How does a small protein hold on to a surface that is greasy in one place and charged in the next? That is the problem posed by this target, a NUDIX hydrolase from Bacillaceae, a member of the enzyme family that typically cleaves nucleoside diphosphates linked to other groups. The binder is a 75-residue minibinder made of short helices. Binding effects here are judged in the computer, by how a model rates each interface; the structures are computed too, and nothing has been measured.

Target sequence: MLTERGKVWLAAAGIVESEGKYLVVKKKYGGLKGQWSFPAGFVDAGETVDEAAVREVFEETGIIAETVGIAGIRTGVITNDISDNLIVFHMRKVGGTLASEATEIEESSFRTKQELLTDPGTSSMIPPFLNGLEKFMTEMNPGAQFGYTSYKLLSNQSND

Starting binder: MTEEEIAEIARRYAYEGELDEEEVRAMSADDQSLLVRLMIEAQEEVTKGDYDDIQSAYLAAQRVAPEQLREYLRR

Modelled complex:
């Protein structure tokens, strides 16, 4: 059954950096079992995409992180039908202690770029985001005046 | 193939991430249709709807039984 998400999917992932290492999770079950991936999940009703990234990072790993900017988007179509859209955030650790979510996460870890790029268990999505992302979008927040209950404007400020 | 044999293939994918894609491509269209449904249902149950695992199941179904996946999605 398609859950209540329909056929246009929106998800968020977090690339959490701390002291030159990147936060990754290894799934306990599923088609990605045994592979390192970034913490990620569907965006829920009532939250913005950056809030979803923060929430998923915490739920899966116990790490408290804040978004720095948008690292990129992965977008594709499955079987000419499902539009699968993942927004990937560059994030920094600001607290928490690594504690893997026990039901779905086998292990979570901070690993160096070199460790991830040389490990055959690293998801194929990880290298493109580690190899060349010098530029990302950062938050501007003028929207409270417009009556939104949650509003974020994300723009490319890394040029500064 | 029996329904239980097909269900075991689906559960093995959901728990272990293992799928013999040549074996699935050789299955009858009816068996593939059942497998696609069971794969997605088992994945939702086992992984609690986790984005990465749901996405991987749909992509796996597309690789091995694309017509049956399209039928499953009911455009």
């Amino acid at each position: 059954m398609l859950t209540e998400r329909g056929k246009v999917w929106l998800a968020a992932a977090g690339i959490v950096e701390s002291e030159g290492k990147y936060l990754v999770v290894k799934k306990k079950y599923g088609g990605l079992k045994g592979q390192w991936s970034f913490p990620a999940g569907f965006v829920d009703a009532g939250e913005t995409v950056d809030e979803a990234a923060v929430r998923e990072v915490f739920e899966e790993t116990g790490i408290i992180a804040e978004t720095v900017g948008i690292a990129g988007i992965r977008t594709g179509v499955i079987t000419n039908d499902i539009s699968d859209n993942l927004i990937v955030f560059h994030m920094r650790k600001v607290g928490g202690t690594l504690a893997s979510e026990a039901t779905e996460i086998e292990e979570s870890s901070f690993r160096t770029k070199q460790e991830l790029l040389t490990d055959p268990g690293t998801s194929s999505m990880i290298p493109p985001f580690l190899n060349g992302l010098e530029k990302f979008m950062t938050e501007m927040n003028p929207g409270a005046q417009f009556g939104y209950t949650s509003y974020k404007l994300l723009s490319n400020q890394s040029n500064d | 193939m029996t329904e239980e044999e097909i269900a075991e293939i689906a559960r093995r994918y959901a728990y272990e991430g293992e799928l013999d894609e040549e074996e699935v491509r050789a299955m009858s269209a009816d068996d593939q249709s059942l497998l696609v449904r069971l794969m997605i249902e088992a994945q939702e149950e086992v992984t609690k709807g986790d984005y990465d695992d749901i996405q991987s199941a749909y992509l796996a179904a597309q690789r091995v039984a694309p017509e049956q996946l399209r039928e499953y999605l009911r455009r």

Look at the target's site first. Trp9, Ala11, Ile78, Ile82 and Leu86 offer hydrophobic surface. Around them lie positive charges (Arg5, Lys7, Lys27, Lys33, Arg74) and negative ones (Glu60, Asp81, Asp84, Glu104), and a loop through Gly30 and Gly31 leaves mostly backbone to grip.

The starting binder answers each part differently. Its helix 4 lays Tyr51, Ile54, Tyr58 and Leu59 over the hydrophobic patch. Its Asp50 and Asp52 pair with the target's Lys27, its Glu16 with Lys33 and its Glu44 with Arg5. Its Tyr13, Ala14 and Tyr15 meet the glycine loop and its neighbor Tyr29.

Each step below mutates the current lead, and a variant becomes the new lead only if it is predicted to bind better. Try to guess each answer before reading it.

## Step 1: the end of the chain

Problem: R74L + R75H removes two long, positively charged side chains at the binder's C-terminal end, one in helix 5 and one in the loop after it. Does the interface need them?

Solution: The modelled interaction stays about as strong as before, so the current lead is kept. Neither arginine has a steady contact with the target, and neither do Leu74 and His75. Side chains that meet nothing probably have little to lose.

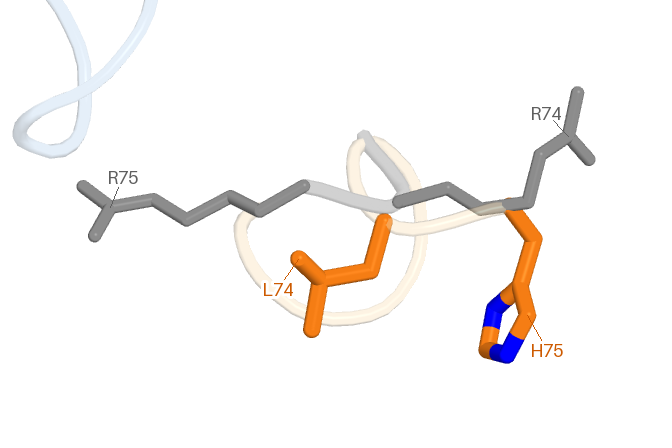
R74L + R75H, with old side chains in gray, new ones in orange and target residues in blue, though none is close enough to be drawn. Here and below, any dashes link polar atoms that lie close in one sampled model; the text counts only contacts that most of the models share.

## Step 2: a proline in helix 5

Problem: P66Q replaces a rigid ring in helix 5 with a flexible, polar side chain. What might a proline be doing here?

Solution: The mutation is predicted to weaken binding drastically, and the lead stands. Pro66 only grazes the target's Thr79, while with Gln66 the model finds no docked arrangement it trusts. So slight a contact can't account for so large a loss. Proline restricts the backbone, so its role may lie in the binder's own shape.

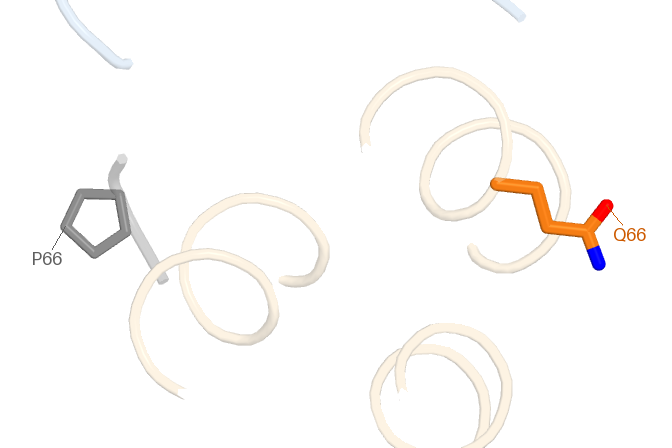
P66Q, with the variant laid onto the earlier design's pose and no target residue close enough to be drawn.

## Step 3: two new acids

Problem: D53E + L73E lengthens an acid in helix 4 and turns a hydrophobic leucine in helix 5 into an acid. Can this surface take both?

Solution: There is no real change in predicted binding, and the lead remains. Asp53 makes only light contact with the target's glycine loop, whereas Glu53 packs against Gly30 and Leu32 and hydrogen-bonds to the backbone of Gly31 and Leu32. Leu73 packs on the target's Asp81 and Ile82, and its backbone hydrogen-bonds to Lys7. Glu73 keeps Ile82, but that hydrogen bond is no longer seen and its negative charge now sits near Asp81. Gains at 53 may be offsetting losses at 73, though the pair can't be separated.

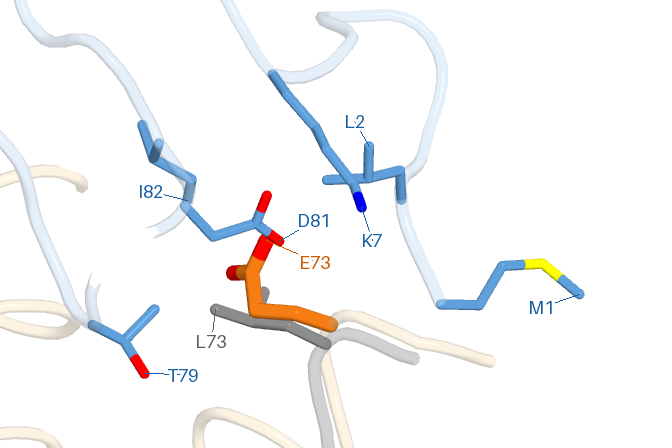
L73E beside the target's Lys7, Asp81 and Ile82.

## Step 4: one acid fewer

Problem: D52S + R70Q swaps an acid in helix 4 for a small polar residue, and a charged side chain in helix 5 for a neutral one. How much does the lost acid matter next to a lysine?

Solution: Predicted binding barely moves, and the lead is unchanged. Asp52 forms a salt bridge with the target's Lys27 and packs on Leu32; Ser52 touches both only lightly. Meanwhile the binder's neighboring Asp53 picks up a salt bridge with Lys27, which may cover the loss. At the other site, Arg70 packs on the target's Thr79, and Gln70 does the same while adding a hydrogen bond to that residue's backbone.

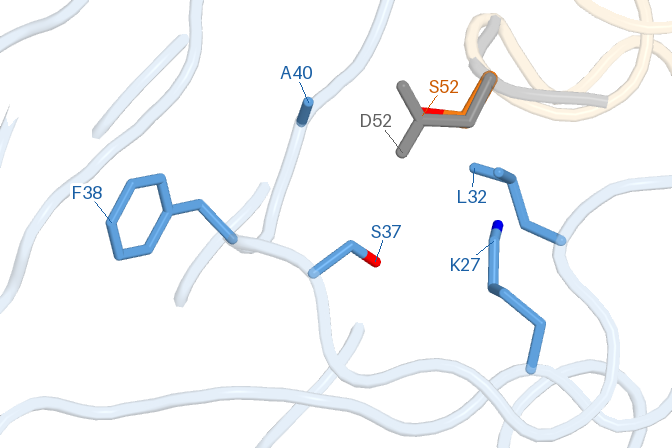
D52S beside the target's Lys27, Leu32 and Ala40.

## Step 5: the glutamine by itself

Problem: R70Q now comes alone. Does a neutral, polar side chain serve as well as arginine at this place in helix 5?

Solution: It serves about equally well: the modelled interaction is neither clearly stronger nor clearly weaker, and the lead stays. Gln70 again packs on the target's Thr79 and hydrogen-bonds to its backbone, where Arg70 only packs. Thr79 is uncharged, so losing the positive charge probably costs little. Since R70Q is neutral alone, step 4 suggests that D52S is also close to neutral.

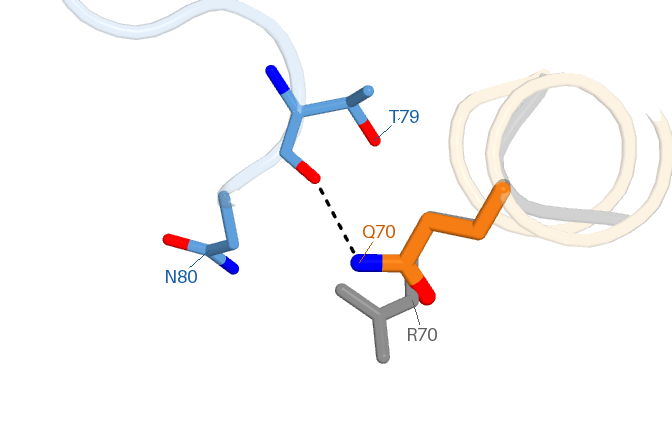
R70Q beside the target's Thr79 and Asn80.

## Step 6: same charge, different shape

Problem: R70K keeps the positive charge but gives up arginine's broad, flat end group. Does the shape matter?

Solution: Not visibly. Binding is predicted to be much the same, and the lead holds its place. Arg70 packs on the target's Thr79, while Lys70 merely brushes it. The contact gets thinner without a matching penalty, which suggests that it contributes little.

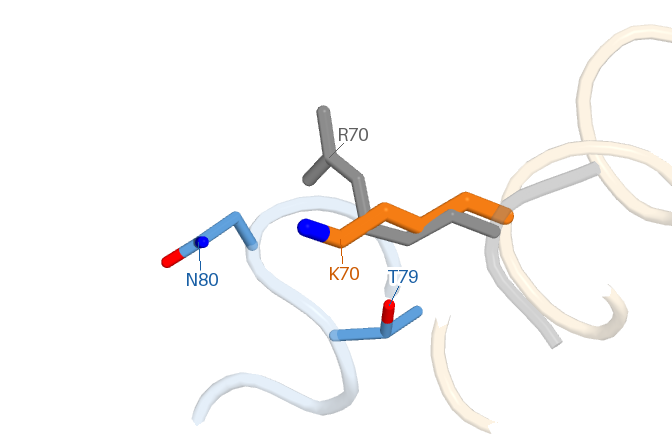
R70K beside the target's Thr79 and Asn80.

## Step 7: more grease in helix 4

Problem: D53L + Q62M puts two hydrophobic side chains into helix 4, one in place of an acid and one in place of a polar amide. Does more hydrophobic surface mean more binding?

Solution: Not here; the prediction is level with the lead, which carries on. Leu53 packs on the target's Lys27, Tyr29, Gly30 and Leu32, where Asp53 had only light contact. Met62 still packs on Thr79 but gives up Gln62's packing on Ile78 and its hydrogen bond to the backbone of Thr79. Elsewhere, the binder's Ile54 loses its packing on the target's Trp9 while Gln55 gains some there, and Arg70 gains a hydrogen bond to Thr79. The new contacts may simply be balanced by those given up.

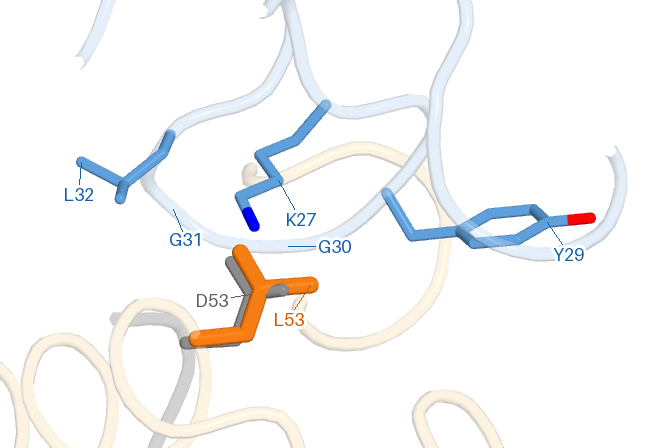
D53L beside the target's Lys27, Tyr29, Gly30 and Leu32.

## Step 8: filling a glycine

Problem: G49L + R70H places a bulky side chain where a loop has none, and trades arginine for a smaller ring in helix 5. Is the empty space an opportunity?

Solution: The modelled interaction gets weaker, and the lead is retained. Gly49 lies lightly against the target's Arg5 and Phe42; Leu49 packs on Met1 instead. The binder's Ile54 gains packing on Leu2, but its Glu44 loses the salt bridge with Arg5. His70 hydrogen-bonds to the backbone of Thr79 in place of Arg70's packing. The lost charge pair may be part of the cost, but the two mutations were never tested apart.

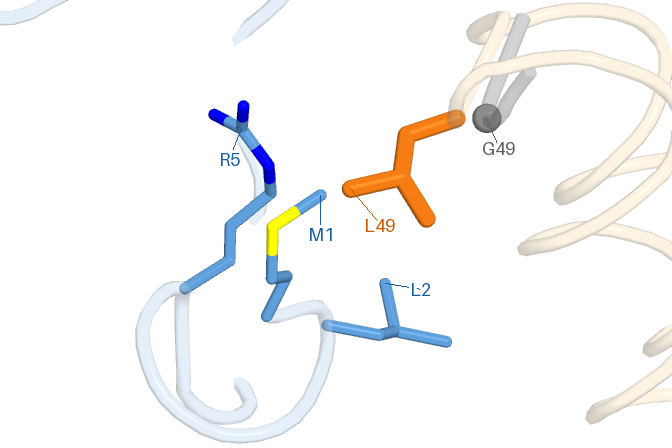
G49L beside the target's Met1, Leu2 and Arg5.

## Step 9: the last residue again

Problem: R75N replaces the final arginine with a short, neutral, polar side chain. Can the end of the chain matter this time?

Solution: It makes no appreciable difference to predicted binding, so the lead is the same. Neither Arg75 nor Asn75 has a steady contact with the target. As with histidine in step 1, the change probably happens too far from the action to count.

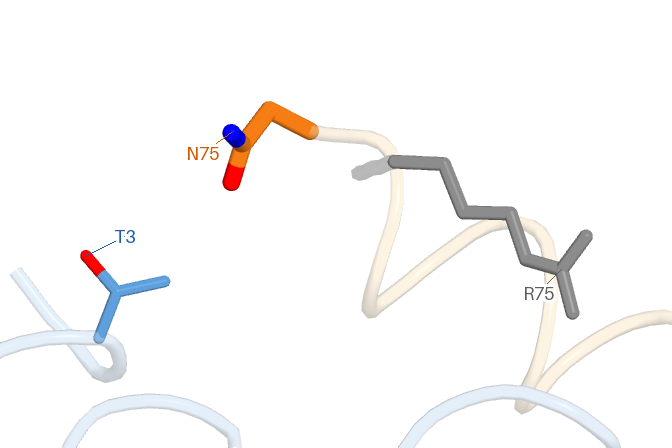
R75N, with the old binder laid onto the new pose, near the target's Thr3.

## Step 10: leucine with a new partner

Problem: D53L + Y72S brings back the helix 4 leucine and shrinks an aromatic residue in helix 5 to a small polar one. Does the leucine do better in this company?

Solution: The two designs come out about even, and the lead survives. Leu53 again packs on the target's Lys27, Tyr29, Gly30 and Leu32. Tyr72 has no steady contact, and Ser72 just reaches Leu2. The binder's Ile40 gains packing on Leu2, but Ile54 loses Trp9 and Leu73 loses Asp81. Once more, gains and losses may cancel.

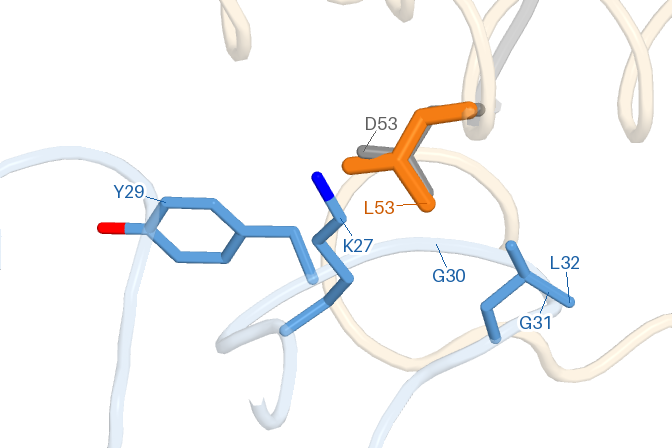
D53L, from the variant that also carries Y72S, beside the target's Lys27, Tyr29, Gly30 and Leu32.

## Step 11: an aromatic beside an acid

Problem: T47S + K48Y trims a side chain at the end of helix 3 and, in the loop that follows, exchanges a positive charge for an aromatic ring. The target's Glu104 is nearby, so is giving up the lysine wise?

Solution: The pair is predicted to strengthen binding, and it becomes the current lead. Lys48 touches Glu104 only lightly, whereas Tyr48 packs on the target's Thr103. Ser47 keeps the same light contacts with Tyr29 and Glu104 that Thr47 has. The binder's Asp52 also gains packing on Lys27, while Ile54 loses its packing on Trp9. Tyrosine's larger surface may explain the gain, but no variant separates it from T47S.

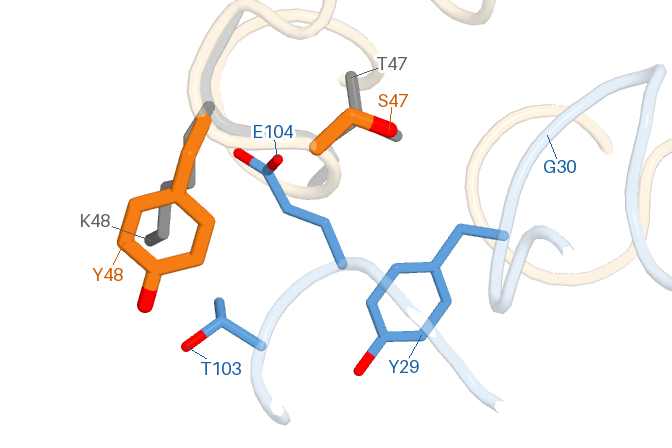
T47S + K48Y beside the target's Tyr29, Thr103 and Glu104.

## Step 12: a charge between charges

Problem: Q55R puts a positive charge into helix 4, near both an acid and an arginine of the target. Which neighbor decides?

Solution: The modelled interaction gets stronger, and Q55R joins the lead. Gln55 hydrogen-bonds to the target's Asp84; Arg55 forms a salt bridge with it and also packs on Arg74. That places two positive charges close together, which is normally unfavorable. The attraction to Asp84 and the added packing probably outweigh it.

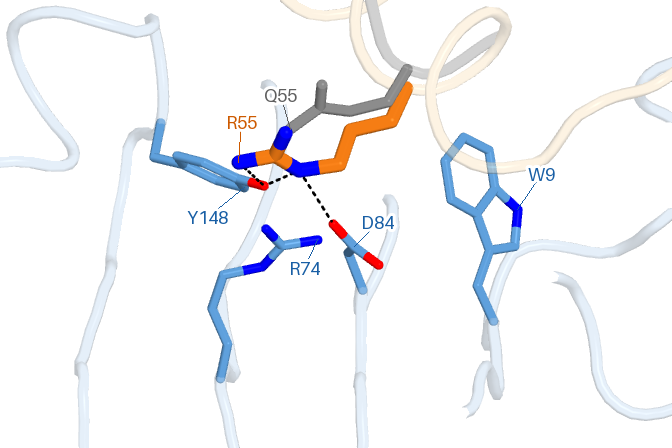
Q55R beside the target's Trp9, Arg74 and Asp84.

## Step 13: a bigger ring

Problem: Y72W enlarges an aromatic side chain in helix 5. Does extra hydrophobic surface help at this edge?

Solution: Predicted binding stays where it was, and so does the lead. Tyr72 just meets the target's Leu2, and Trp72 packs on it properly. Even so, the fuller contact earns nothing visible, perhaps because one leucine at the edge offers little to gain.

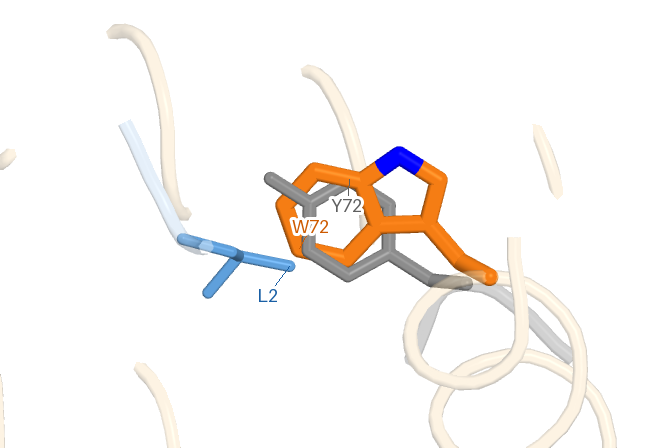
Y72W beside the target's Leu2.

## Step 14: the proline revisited

Problem: P66A tries a small, nonpolar residue where glutamine failed in step 2. Was glutamine's size or polarity to blame?

Solution: Apparently not, or not alone: the modelled interaction collapses again, and the lead is untouched. Pro66 still has only a slight contact with Thr79, and with Ala66 the model again can't settle on a trustworthy pose. Contacts don't explain this. What glutamine and alanine share is the lack of proline's backbone-restricting ring, so a structural role remains the likelier reading.

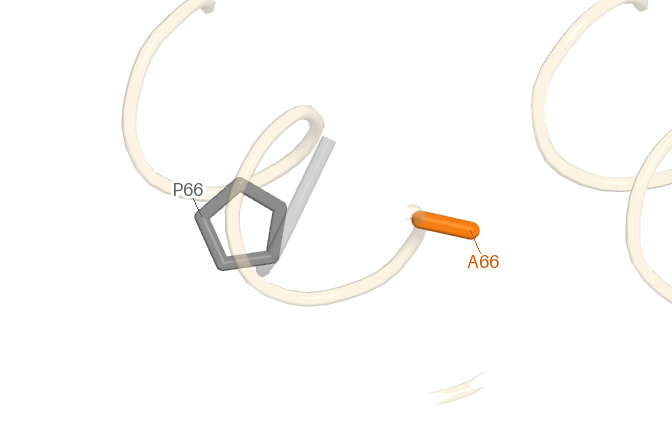
P66A, with the variant laid onto the earlier design's pose and no target residue close enough to be drawn.

## Step 15: glutamine on a new background

Problem: R70Q returns, now on a lead that has changed elsewhere. Does the new setting alter its effect in helix 5?

Solution: The answer matches step 5: no meaningful change, and the lead stays. Arg70 now only skims the target's Thr79, while Gln70 packs on it and hydrogen-bonds to its backbone. A better contact on paper again brings no predicted benefit, so this spot probably has little influence.

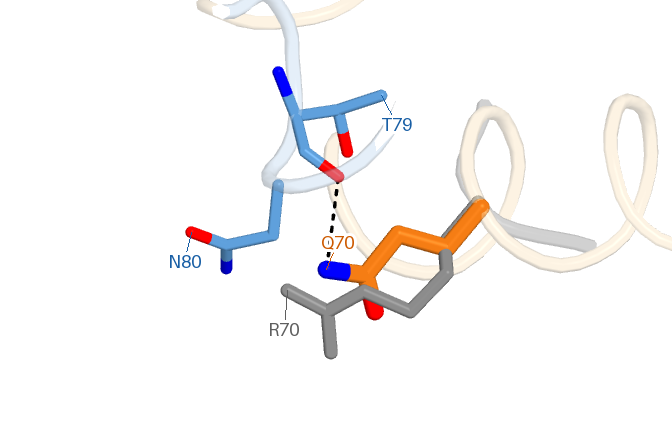
R70Q beside the target's Thr79 and Asn80.

## Step 16: less reach in helix 4

Problem: Q62S cuts a long polar side chain in helix 4 down to a very short one. What happens when the reach is gone?

Solution: The mutation is predicted to strengthen binding, and Q62S enters the lead. Yet Gln62 packs on the target's Thr79 and hydrogen-bonds to it, while Ser62 only grazes Ile78 and Thr79. The listed contacts point the other way and don't explain the gain. One possibility is that a small side chain crowds this spot less.

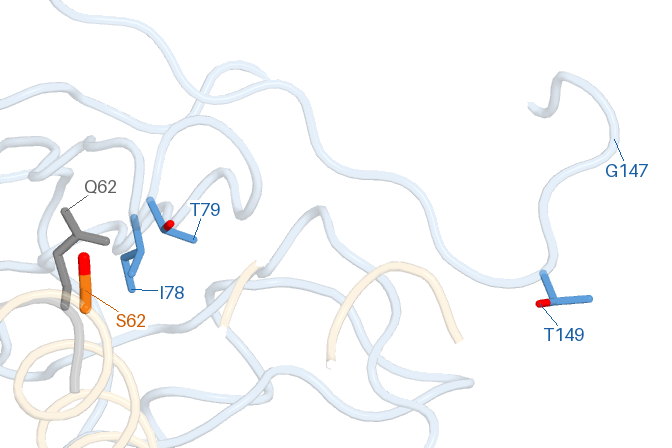
Q62S beside the target's Ile78 and Thr79.

## Step 17: trimming two side chains

Problem: I54V + R74A shortens a hydrophobic residue in helix 4 and removes a charge in helix 5. Does the interface notice?

Solution: Hardly: the variant is predicted to bind about as well as the lead, which is not replaced. Ile54 packs on the target's Trp9, and Val54 touches Trp9 and Arg5 only lightly. Arg74 and Ala74 both make slight contact with Lys7. The smaller valine probably covers less of the tryptophan, but no clear cost appears.

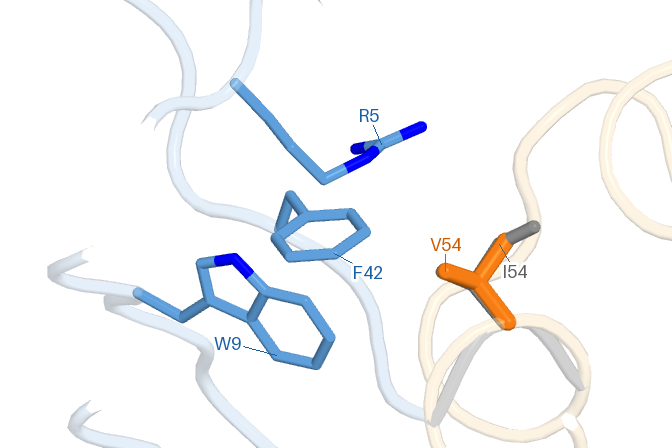
I54V beside the target's Arg5, Trp9 and Phe42.

## The best design

The best design is the lead from step 16, carrying T47S + K48Y + Q55R + Q62S. It is predicted to bind far more strongly than the starting binder, and its modelled pose is confident.

Final binder: MTEEEIAEIARRYAYEGELDEEEVRAMSADDQSLLVRLMIEAQEEVSYGDYDDIRSAYLAASRVAPEQLREYLRR

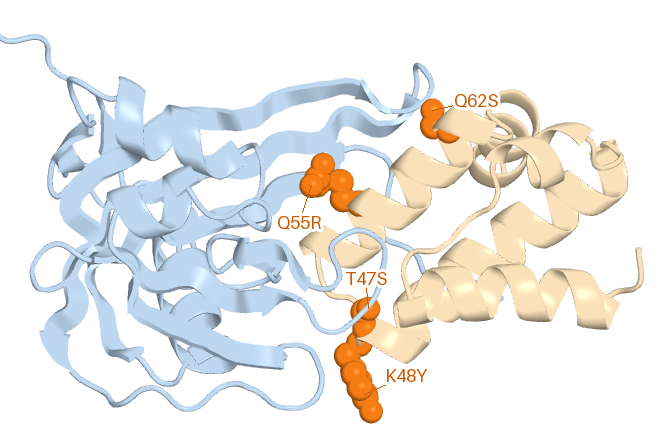
The whole final complex, with the target in pale blue, the binder in pale orange and the side chains that differ from the start as orange spheres.

## What this target wants from a binder

The predictions favor a hydrophobic and aromatic core in helix 4. Tyr51, Tyr58 and Leu59 cover the target's Ala11, Trp9, Ile78 and Ile82 throughout, though none of them was mutated. Ile54 adds to this core, and valine seems tolerated there.

Around the core, charges should match. Acids suit Lys27, Lys33 and Arg5, met by the binder's Asp50, Glu16 and Glu44. Asp52 looks replaceable, perhaps because other acids lie near Lys27. At position 55, arginine is favored over glutamine, opposite Asp84.

Position 48 favors an aromatic near Thr103, with the caveat that T47S came with it. Position 62 favors a short polar side chain over glutamine, for reasons the contacts leave open; methionine there, tested only alongside D53L, brought no gain.

Keep Pro66, since both replacements are predicted to be ruinous. Be wary of bulk at Gly49, although that loss is shared with R70H. Expect little from position 70, where glutamine and lysine change nothing, or from positions 72, 74 and 75 at the edge. At position 53, neither leucine nor glutamate helped in the pairs tried.

The broader lesson is that more contact does not always mean stronger predicted binding: several fuller contacts earned nothing, and one thinner contact came with a gain.